The target is a CdiI immunity protein domain-containing protein from Agrobacterium: MSNTTIIERIKTTWYDFSVGELALTAFIDNYHRDVDAPEGLPYPLIVEAREIAHELQALVWAIKEDCVVDTLPAFRSLTAWIAKVQALRN

The starting binder is a nanobody of 116 residues: EVQLVESGGGLVQAGGSLRLFCAASGFTASTYKIAWLRQAPGKRREWVALIISTGRITYADSVKDRFTISRDNAKNTVSLQMNSLKPEDTAIYFCARLEKGSPVLWGQGTQVTVSS

In silico complex, binder last:
Amino acid sequence: MSNTTIIERIKTTWYDFSVGELALTAFIDNYHRDVDAPEGLPYPLIVEAREIAHELQALVWAIKEDCVVDTLPAFRSLTAWIAKVQALRN
Amino acid sequence: EVQLVESGGGLVQAGGSLRLFCAASGFTASTYKIAWLRQAPGKRREWVALIISTGRITYADSVKDRFTISRDNAKNTVSLQMNSLKPEDTAIYFCARLEKGSPVLWGQGTQVTVSS
């Protein structure tokens, strides 16, 4: 699966989550799957993606414990990561 | 034995500082995600800060630039330095260990009271 296809899937699930059509937990499961075995990304971007995935999973656990969470910091990290990957040639 | 114990809470005037400690026993804190959360009277528990095993740190926007989470691997502790405290920061503060496939491990909490 190409990096372009993976990024477009991440953007699609991100949009669906942000308009209320996808649960946060489902978005995070999709994101983990998409970044679990990336190909053609520089190693620092792979590490960053996995760190963001772990950060997002911690928010899921807090939500399951009926805690109030601030999701904006994690999603700012994700938005910045997507921009870095899109800046790569093909 | 697997547990987390918070300490360092107390009464402080607005604008002051306080340092909380989260001591882990029965496991190595640096291999887990450790979070700080807080609960004010009558409110739901609120996420405050997170450190993951790689050392990446995230804060809720409400405490960013005032609170600093850090990890002391030699003492197996995670701490929360709280500066520029406000009455709105008054709460019981908890640390928690997060692990996929396991229940969240909670400490008993430590009270922080910020007087105006």
């Amino acid at each position: 699966m190409s990096n372009t296809t993976i990024i477009e899937r991440i953007k699609t699930t991100w949009y669906d989550f942000s308009v209320g059509e996808l649960a946060l937990t489902a978005f995070i499961d999709n994101y983990h799957r998409d970044v679990d075995a990336p190909e053609g990304l520089p190693y620092p971007l792979i590490v960053e993606a996995r760190e963001i995935a772990h950060e997002l999973q911690a928010l899921v656990w807090a939500i399951k414990e009926d805690c109030v969470v601030d999701t904006l910091p994690a999603f700012r990290s994700l938005t910045a990561w997507i921009a870095k990957v899109q800046a790569l040639r093909n | 034995e697997v547990q987390l114990v918070e300490s360092g809470g107390g009464l402080v005037q607005a604008g002051g500082s306080l340092r909380l400690f989260c001591a882990a026993s029965g496991f190595t804190a640096s291999t887990y995600k450790i979070a700080w959360l807080r609960q004010a009277p009558g409110k739901r528990r609120e996420w405050v800060a997170l450190i993951i095993s790689t050392g990446r740190i995230t804060y809720a926007d409400s405490v960013k630039d005032r609170f600093t989470i850090s990890r002391d691997n030699a003492k197996n502790t995670v701490s929360l330095q709280m500066n520029s405290l406000k009455p709105e920061d008054t709460a019981i503060y908890f640390c928690a260990r997060l692990e996929k496939g396991s229940p969240v491990l909670w400490g008993q909490g430590t009270q922080v009271t910020v007087s105006s």

Residues are numbered sequentially along each chain, without an antibody numbering scheme. The target site is mostly helical and rich in acidic residues. E51 and E55 lie beside H54, followed by a hydrophobic patch of A58, L59, W61 and A62. Beyond E65, a loop from D66 to D70 leads into a helix bearing P73, R76 and S77.

The nanobody meets target E51 and E55 with CDR2, target W61 with CDR1 and CDR3, and the target loop with its framework. All structures here are computer models, and the effects on binding are predicted by scoring them rather than measured.

## Variant 1: all three CDRs

Q: Binder K33 in CDR1 rests against target H54 and W61, I52 in CDR2 against target E51, and K100 in CDR3 against target W61. What does K33N+I52F+K100P do?

A: It scores far below the starting design. The binder cannot be placed reliably, so there are no new contacts to read. The bulky ring or the rigid proline could be responsible, but neither is tested alone.

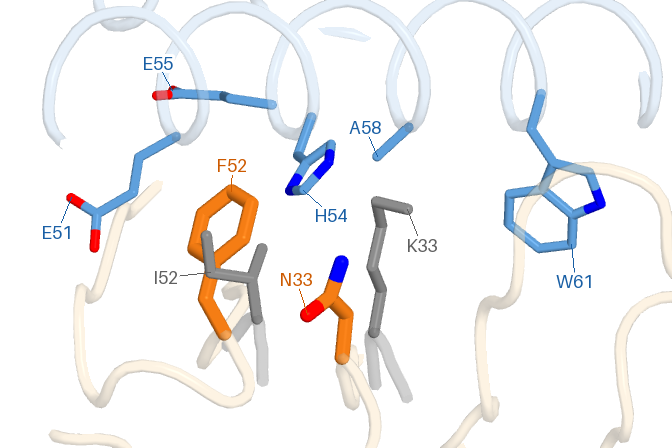
I52F and K33N are shown near target E51, H54 and W61, with old side chains in gray, new ones in orange and target residues in blue. Dashes in these pictures mark polar contacts in a single prediction; only those that persist from model to model count as bonds in the text.

## Variant 2: two isoleucines

Q: T58 in CDR2 hydrogen-bonds to target E55 and touches target P73, while V104 in CDR3 lies against target E65. How does T58I+V104I fare?

A: It comes out behind the starting design in the prediction, and its position on the target is uncertain. Isoleucine has no hydroxyl to offer target E55, which is a plausible cause.

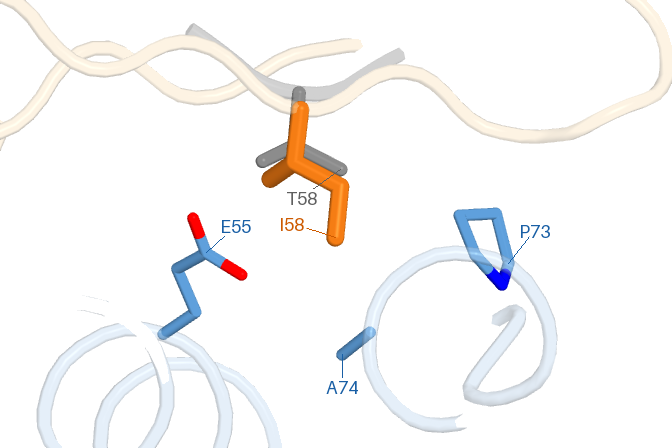
T58I is shown beside target E55, P73 and A74.

## Variant 3: a charge reversal

Q: Binder K100 leans on target W61. What happens when K100E reverses its charge?

A: The modelled interface improves, and K100E is carried forward in the best design so far. Binder E100 still leans on target W61. This edit alone earns the credit, but the contacts do not explain why a negative charge helps at such an acidic site.

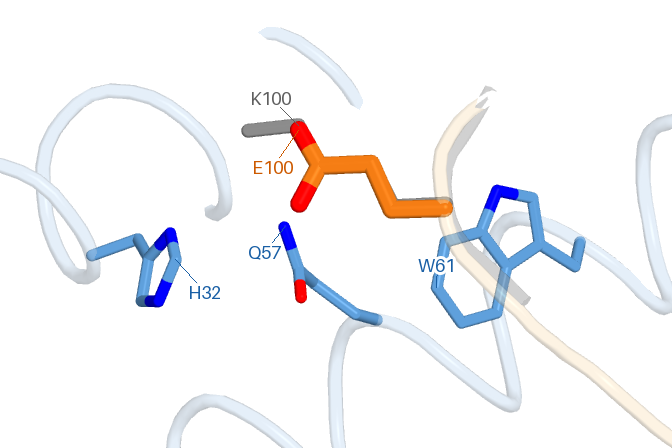
K100E appears with target H32, Q57 and W61.

## Variant 4: both ends of CDR2

Q: Binder L50 sits against target E55 and A58, and binder Y59 only grazes target P73. What follows from L50P+Y59D?

A: The variant is inferior by the score to the best design so far. Neither new residue keeps a stable contact, and the binder shifts. Its K33 trades target H54 for a salt bridge with target E51, and its W47 and S102 reach target W61. Meanwhile, binder W47 loses target L59, and binder L37 loses target C67. Proline may remove a hydrophobic support, although the aspartate could also contribute.

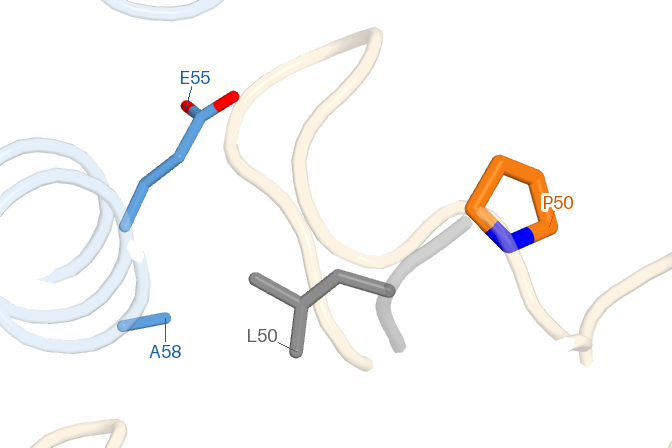
L50P is drawn next to target E55 and A58.

## Variant 5: tyrosine at 58

Q: The hydroxyl of binder T58 bonds to target E55. Tyrosine also has a hydroxyl, so where does T58Y land?

A: It lands far behind the best design so far in the prediction, with no dependable binding geometry. The ring probably carries the hydroxyl too far out and crowds the space by target E55 and P73.

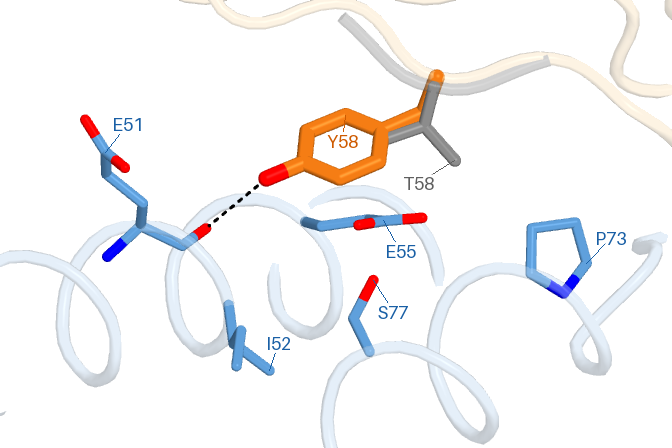
T58Y is shown among target E51, E55, P73 and S77.

## Variant 6: positions 52 and 104

Q: Binder I52 contacts target E51, and binder V104 contacts target E65. What is the effect of I52Y+V104D?

A: The modelled interface deteriorates sharply, leaving no trustworthy arrangement. Tyrosine may be too large at 52, and aspartate may be repelled by target E65; this variant cannot separate the two.

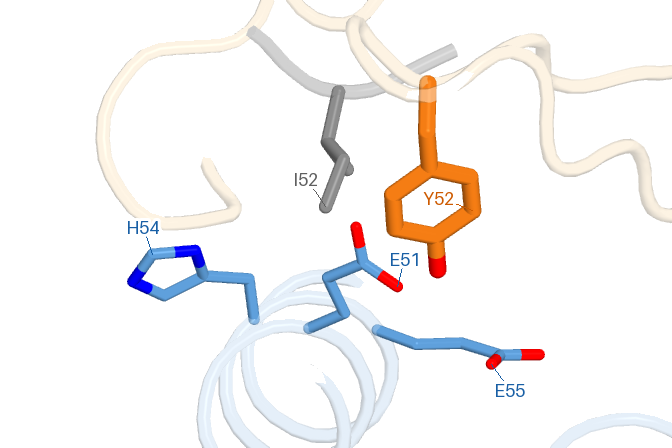
I52Y appears beside target E51, H54 and E55.

## Variant 7: positions 33, 52 and 99

Q: In the best design so far, K33 hydrogen-bonds to target H54, I52 touches target E51, and E99 in CDR3 brushes target W61. How does K33Q+I52V+E99W compare?

A: It scores below that design. Binder Q33 touches target H54 without the hydrogen bond, V52 contacts target H54 instead of E51, and W99 only skims target H54 and W61. The large new ring seems to offer little in return for the lost contacts.

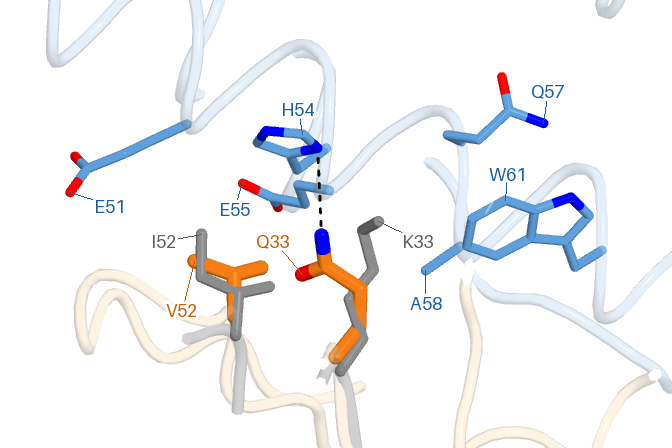
K33Q and I52V are drawn with target E51, H54 and W61.

## Variant 8: positions 56, 98 and 99

Q: R56 in CDR2 forms salt bridges with target E51 and E55 and a hydrogen bond with target S77. In CDR3, L98 covers target A58 and W61, and E99 just reaches that tryptophan. What comes of R56Q+L98M+E99Q?

A: By the score it is far inferior to the best design so far, and no reliable complex emerges. Neutral glutamine cannot form the salt bridges, making R56Q a likely contributor.

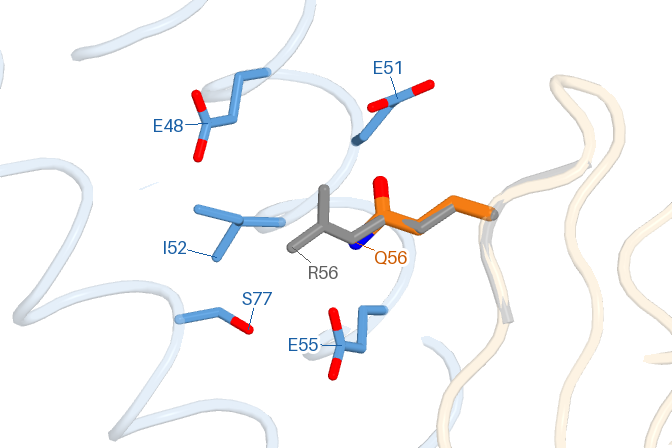
R56Q is shown near target E51, E55 and S77, with the variant laid onto the earlier design's pose.

## Variant 9: two shorter side chains

Q: Binder R56 spans target E51 and E55, while binder E100 rests on target W61. What does R56S+E100D bring?

A: The modelled interface deteriorates greatly, and the binder's placement becomes uncertain. Serine has neither the reach nor the charge of arginine, which again suggests that position 56 matters, though E100D may share the blame.

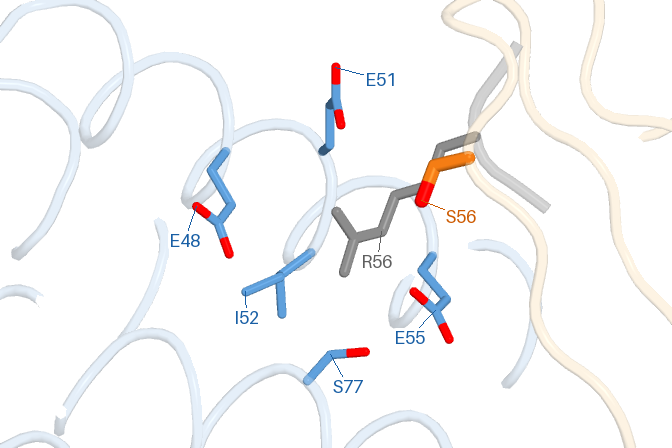
R56S appears with target E51, E55 and S77.

## Variant 10: positions 33 and 58

Q: Binder K33 and T58 hydrogen-bond to target H54 and E55, respectively. How does K33D+T58Y do?

A: It scores far below the best design so far and finds no convincing fit. T58Y alone already causes a large predicted loss, so we learn only that aspartate at 33 does not rescue it.

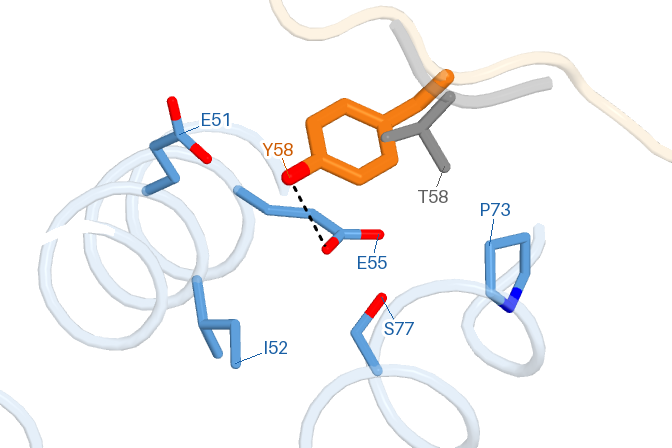
T58Y is drawn near target E55, P73 and S77.

## Variant 11: a leucine isomer

Q: Binder L50 lies against target E55 and A58. L50I keeps its size and hydrophobicity, so what should we expect?

A: The variant comes out far behind in the prediction, with no well-defined complex. Isoleucine branches closer to the backbone, so this position probably depends on side-chain shape.

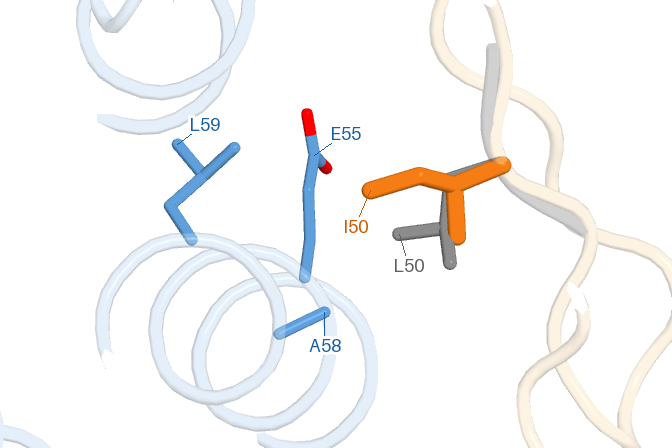
L50I is shown by target E55, A58 and L59, with the variant superimposed on the earlier design's pose.

## Variant 12: three hydrophobic replacements

Q: Binder K33 hydrogen-bonds to target H54, while T54 and T58 in CDR2 do the same with target E51 and E55. What results from K33F+T54L+T58I?

A: The variant is greatly inferior by the score, and its contacts cannot be assigned. None of the new side chains can make those hydrogen bonds, so polar target groups may be left without partners.

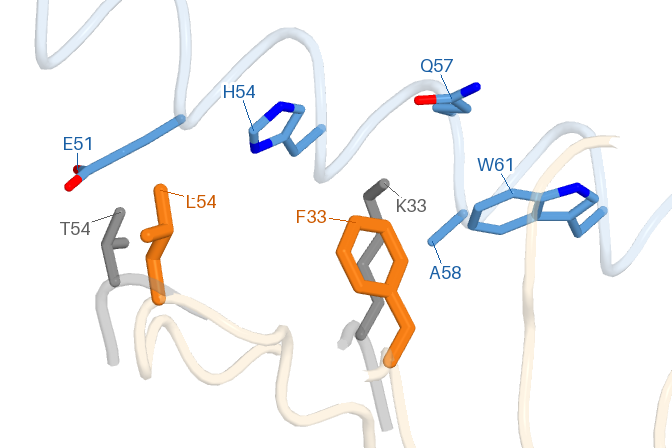
K33F and T54L appear near target E51, H54 and W61.

## Variant 13: positions 50 and 52

Q: Binder L50 meets target E55 and A58, and binder I52 meets target E51. What if L50F+I52V enlarges one and shrinks the other?

A: The pair scores far below the best design so far and yields no reliable orientation. Phenylalanine may not fit against the helix where leucine does, although valine could add to the cost.

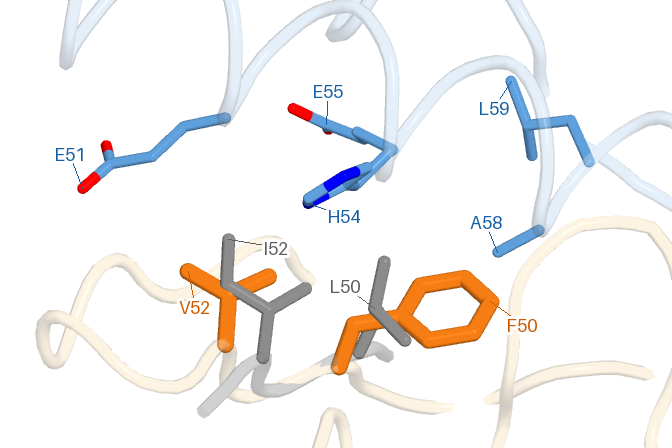
L50F and I52V are drawn with target E51, H54, E55 and A58.

## Variant 14: arginine at 50

Q: Binder L50 touches both acidic E55 and small, nonpolar A58 on the target. How does L50R fare?

A: The modelled interface deteriorates severely, with no credible placement in which to look for a salt bridge. Proline, isoleucine, phenylalanine and arginine here all occur in losing variants, suggesting a snug space suited to leucine.

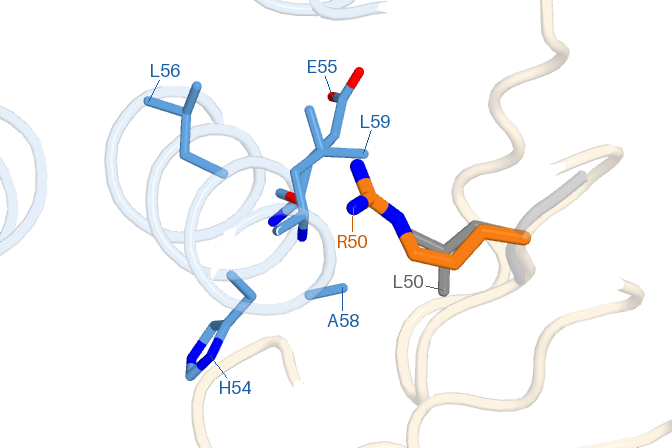
L50R is shown near target E55, A58 and L59, with the variant overlaid on the earlier design's pose.

## Variant 15: positions 52, 56 and 104

Q: Binder I52 touches target E51, binder R56 pairs with target E51 and E55, and binder V104 touches target E65. What does I52S+R56L+V104S do?

A: It falls far behind in the prediction, and the complex is too uncertain to interpret. Every variant lacking R56 fares this way, consistent with important salt bridges, although each carries other edits too.

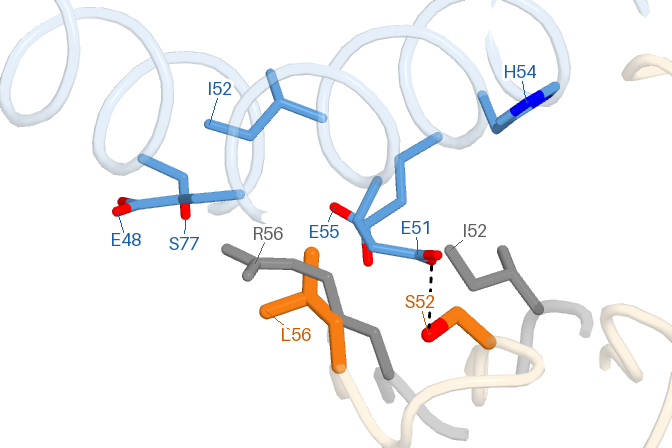
R56L and I52S appear beside target E51, H54, E55 and S77.

## Variant 16: positions 52 and 58

Q: Binder I52 rests on target E51, while binder T58 bonds to target E55 and touches target P73. Where does I52L+T58S stand?

A: It is superior by the score, and both edits join K100E in the best design so far. Binder L52 keeps target E51 and adds H54. Binder S58 gives up target P73 but preserves the hydrogen bond to E55. Leucine may fit the helix better while serine supplies the needed hydroxyl, but their shares of the gain are unknown.

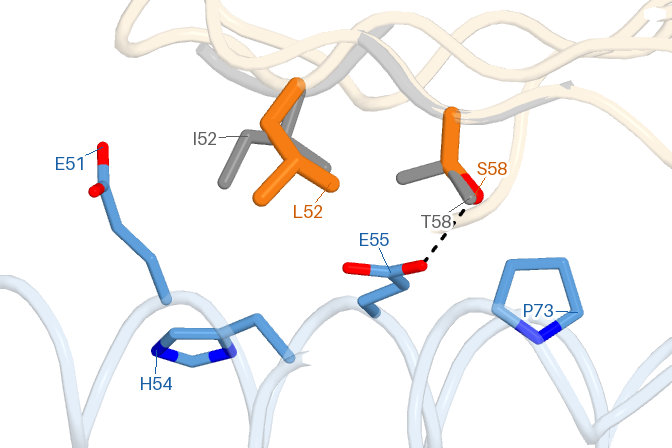
T58S and I52L are shown with target E51, H54, E55 and P73.

## Variant 17: within CDR3

Q: Binder E99 grazes target W61, binder E100 lies against it, and binder V104 contacts target E65. What is the effect of E99S+E100P+V104I?

A: It scores below the best design so far. Binder S99 and P100 touch target W61 much as their predecessors do, and I104 reaches it while keeping target E65. Framework W47 gains target A58 and A62 but loses D70. These contacts do not explain the decline; proline may constrain the loop unfavorably.

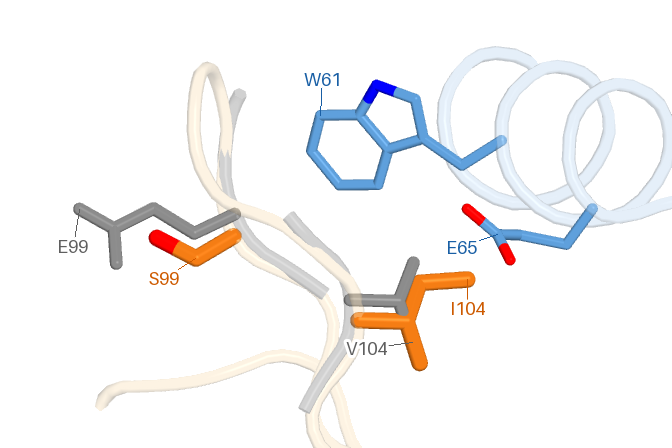
V104I and E99S are drawn beside target W61 and E65.

## Variant 18: positions 33, 53 and 104

Q: Binder K33 hydrogen-bonds to target H54, S53 in CDR2 has no lasting target contact, and V104 touches target E65. How does K33M+S53P+V104I compare?

A: It comes out ahead in the prediction, and all three edits are kept. Binder M33 lies against target H54 and W61, I104 meets target W61 and E65, and P53 still has no stable contact. In the framework, W47 again exchanges target D70 for A58 and A62, E46 loses target V68, and W106 loses target E65.

Nonpolar packing around target W61 may help, and proline may steady CDR2. No single edit can be credited, and V104I also appears in two losing variants.

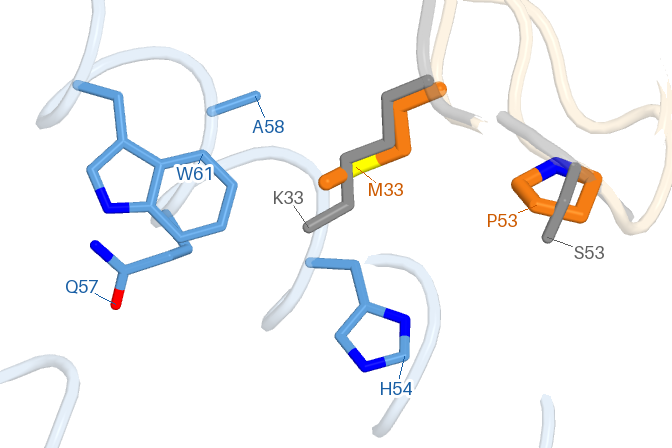
K33M and S53P appear with target H54, Q57, A58 and W61.

## What the predictions favor

Variant 18 is the best design overall. It carries K33M+I52L+S53P+T58S+K100E+V104I, scores far above the starting design and has a confidently predicted interface.

Its sequence is: EVQLVESGGGLVQAGGSLRLFCAASGFTASTYMIAWLRQAPGKRREWVALILPTGRISYADSVKDRFTISRDNAKNTVSLQMNSLKPEDTAIYFCARLEEGSPILWGQGTQVTVSS

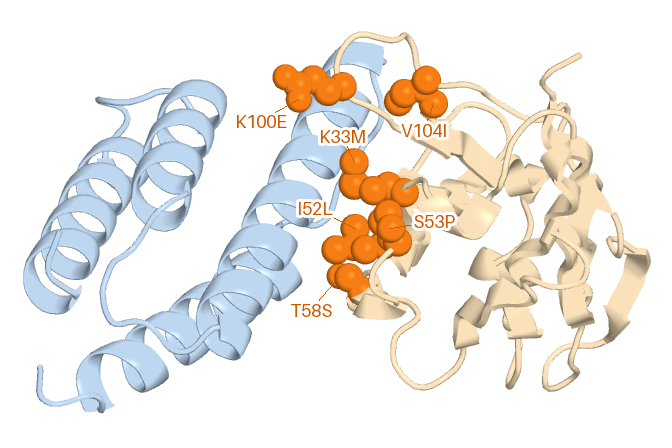
The whole final complex is shown with the target in pale blue, the binder in pale orange and the side chains that differ from the start as orange spheres.

Facing target E51 and E55, the predictions favor a positive charge and small hydrogen-bond donors: binder R56, T54 and S58. Beside them they favor leucine at 50, where even its isomer is costly, and leucine at 52 when paired with S58.

Around target W61, the favored binder places nonpolar M33, L98 and I104, along with E100, whose predicted benefit is isolated but unexplained. The framework completes the modelled interface: R44 forms a salt bridge with target D66, R45 and W47 make backbone hydrogen bonds with target V68, and W47 covers target A58, L59 and A62. These framework residues are never edited, so their value is inferred from contacts alone.

The predictions argue against replacing binder L50 or putting tyrosine at 58. Less directly, through combined edits, they disfavor removing R56, placing aromatic rings at 52 and stripping the hydroxyls from 54 and 58.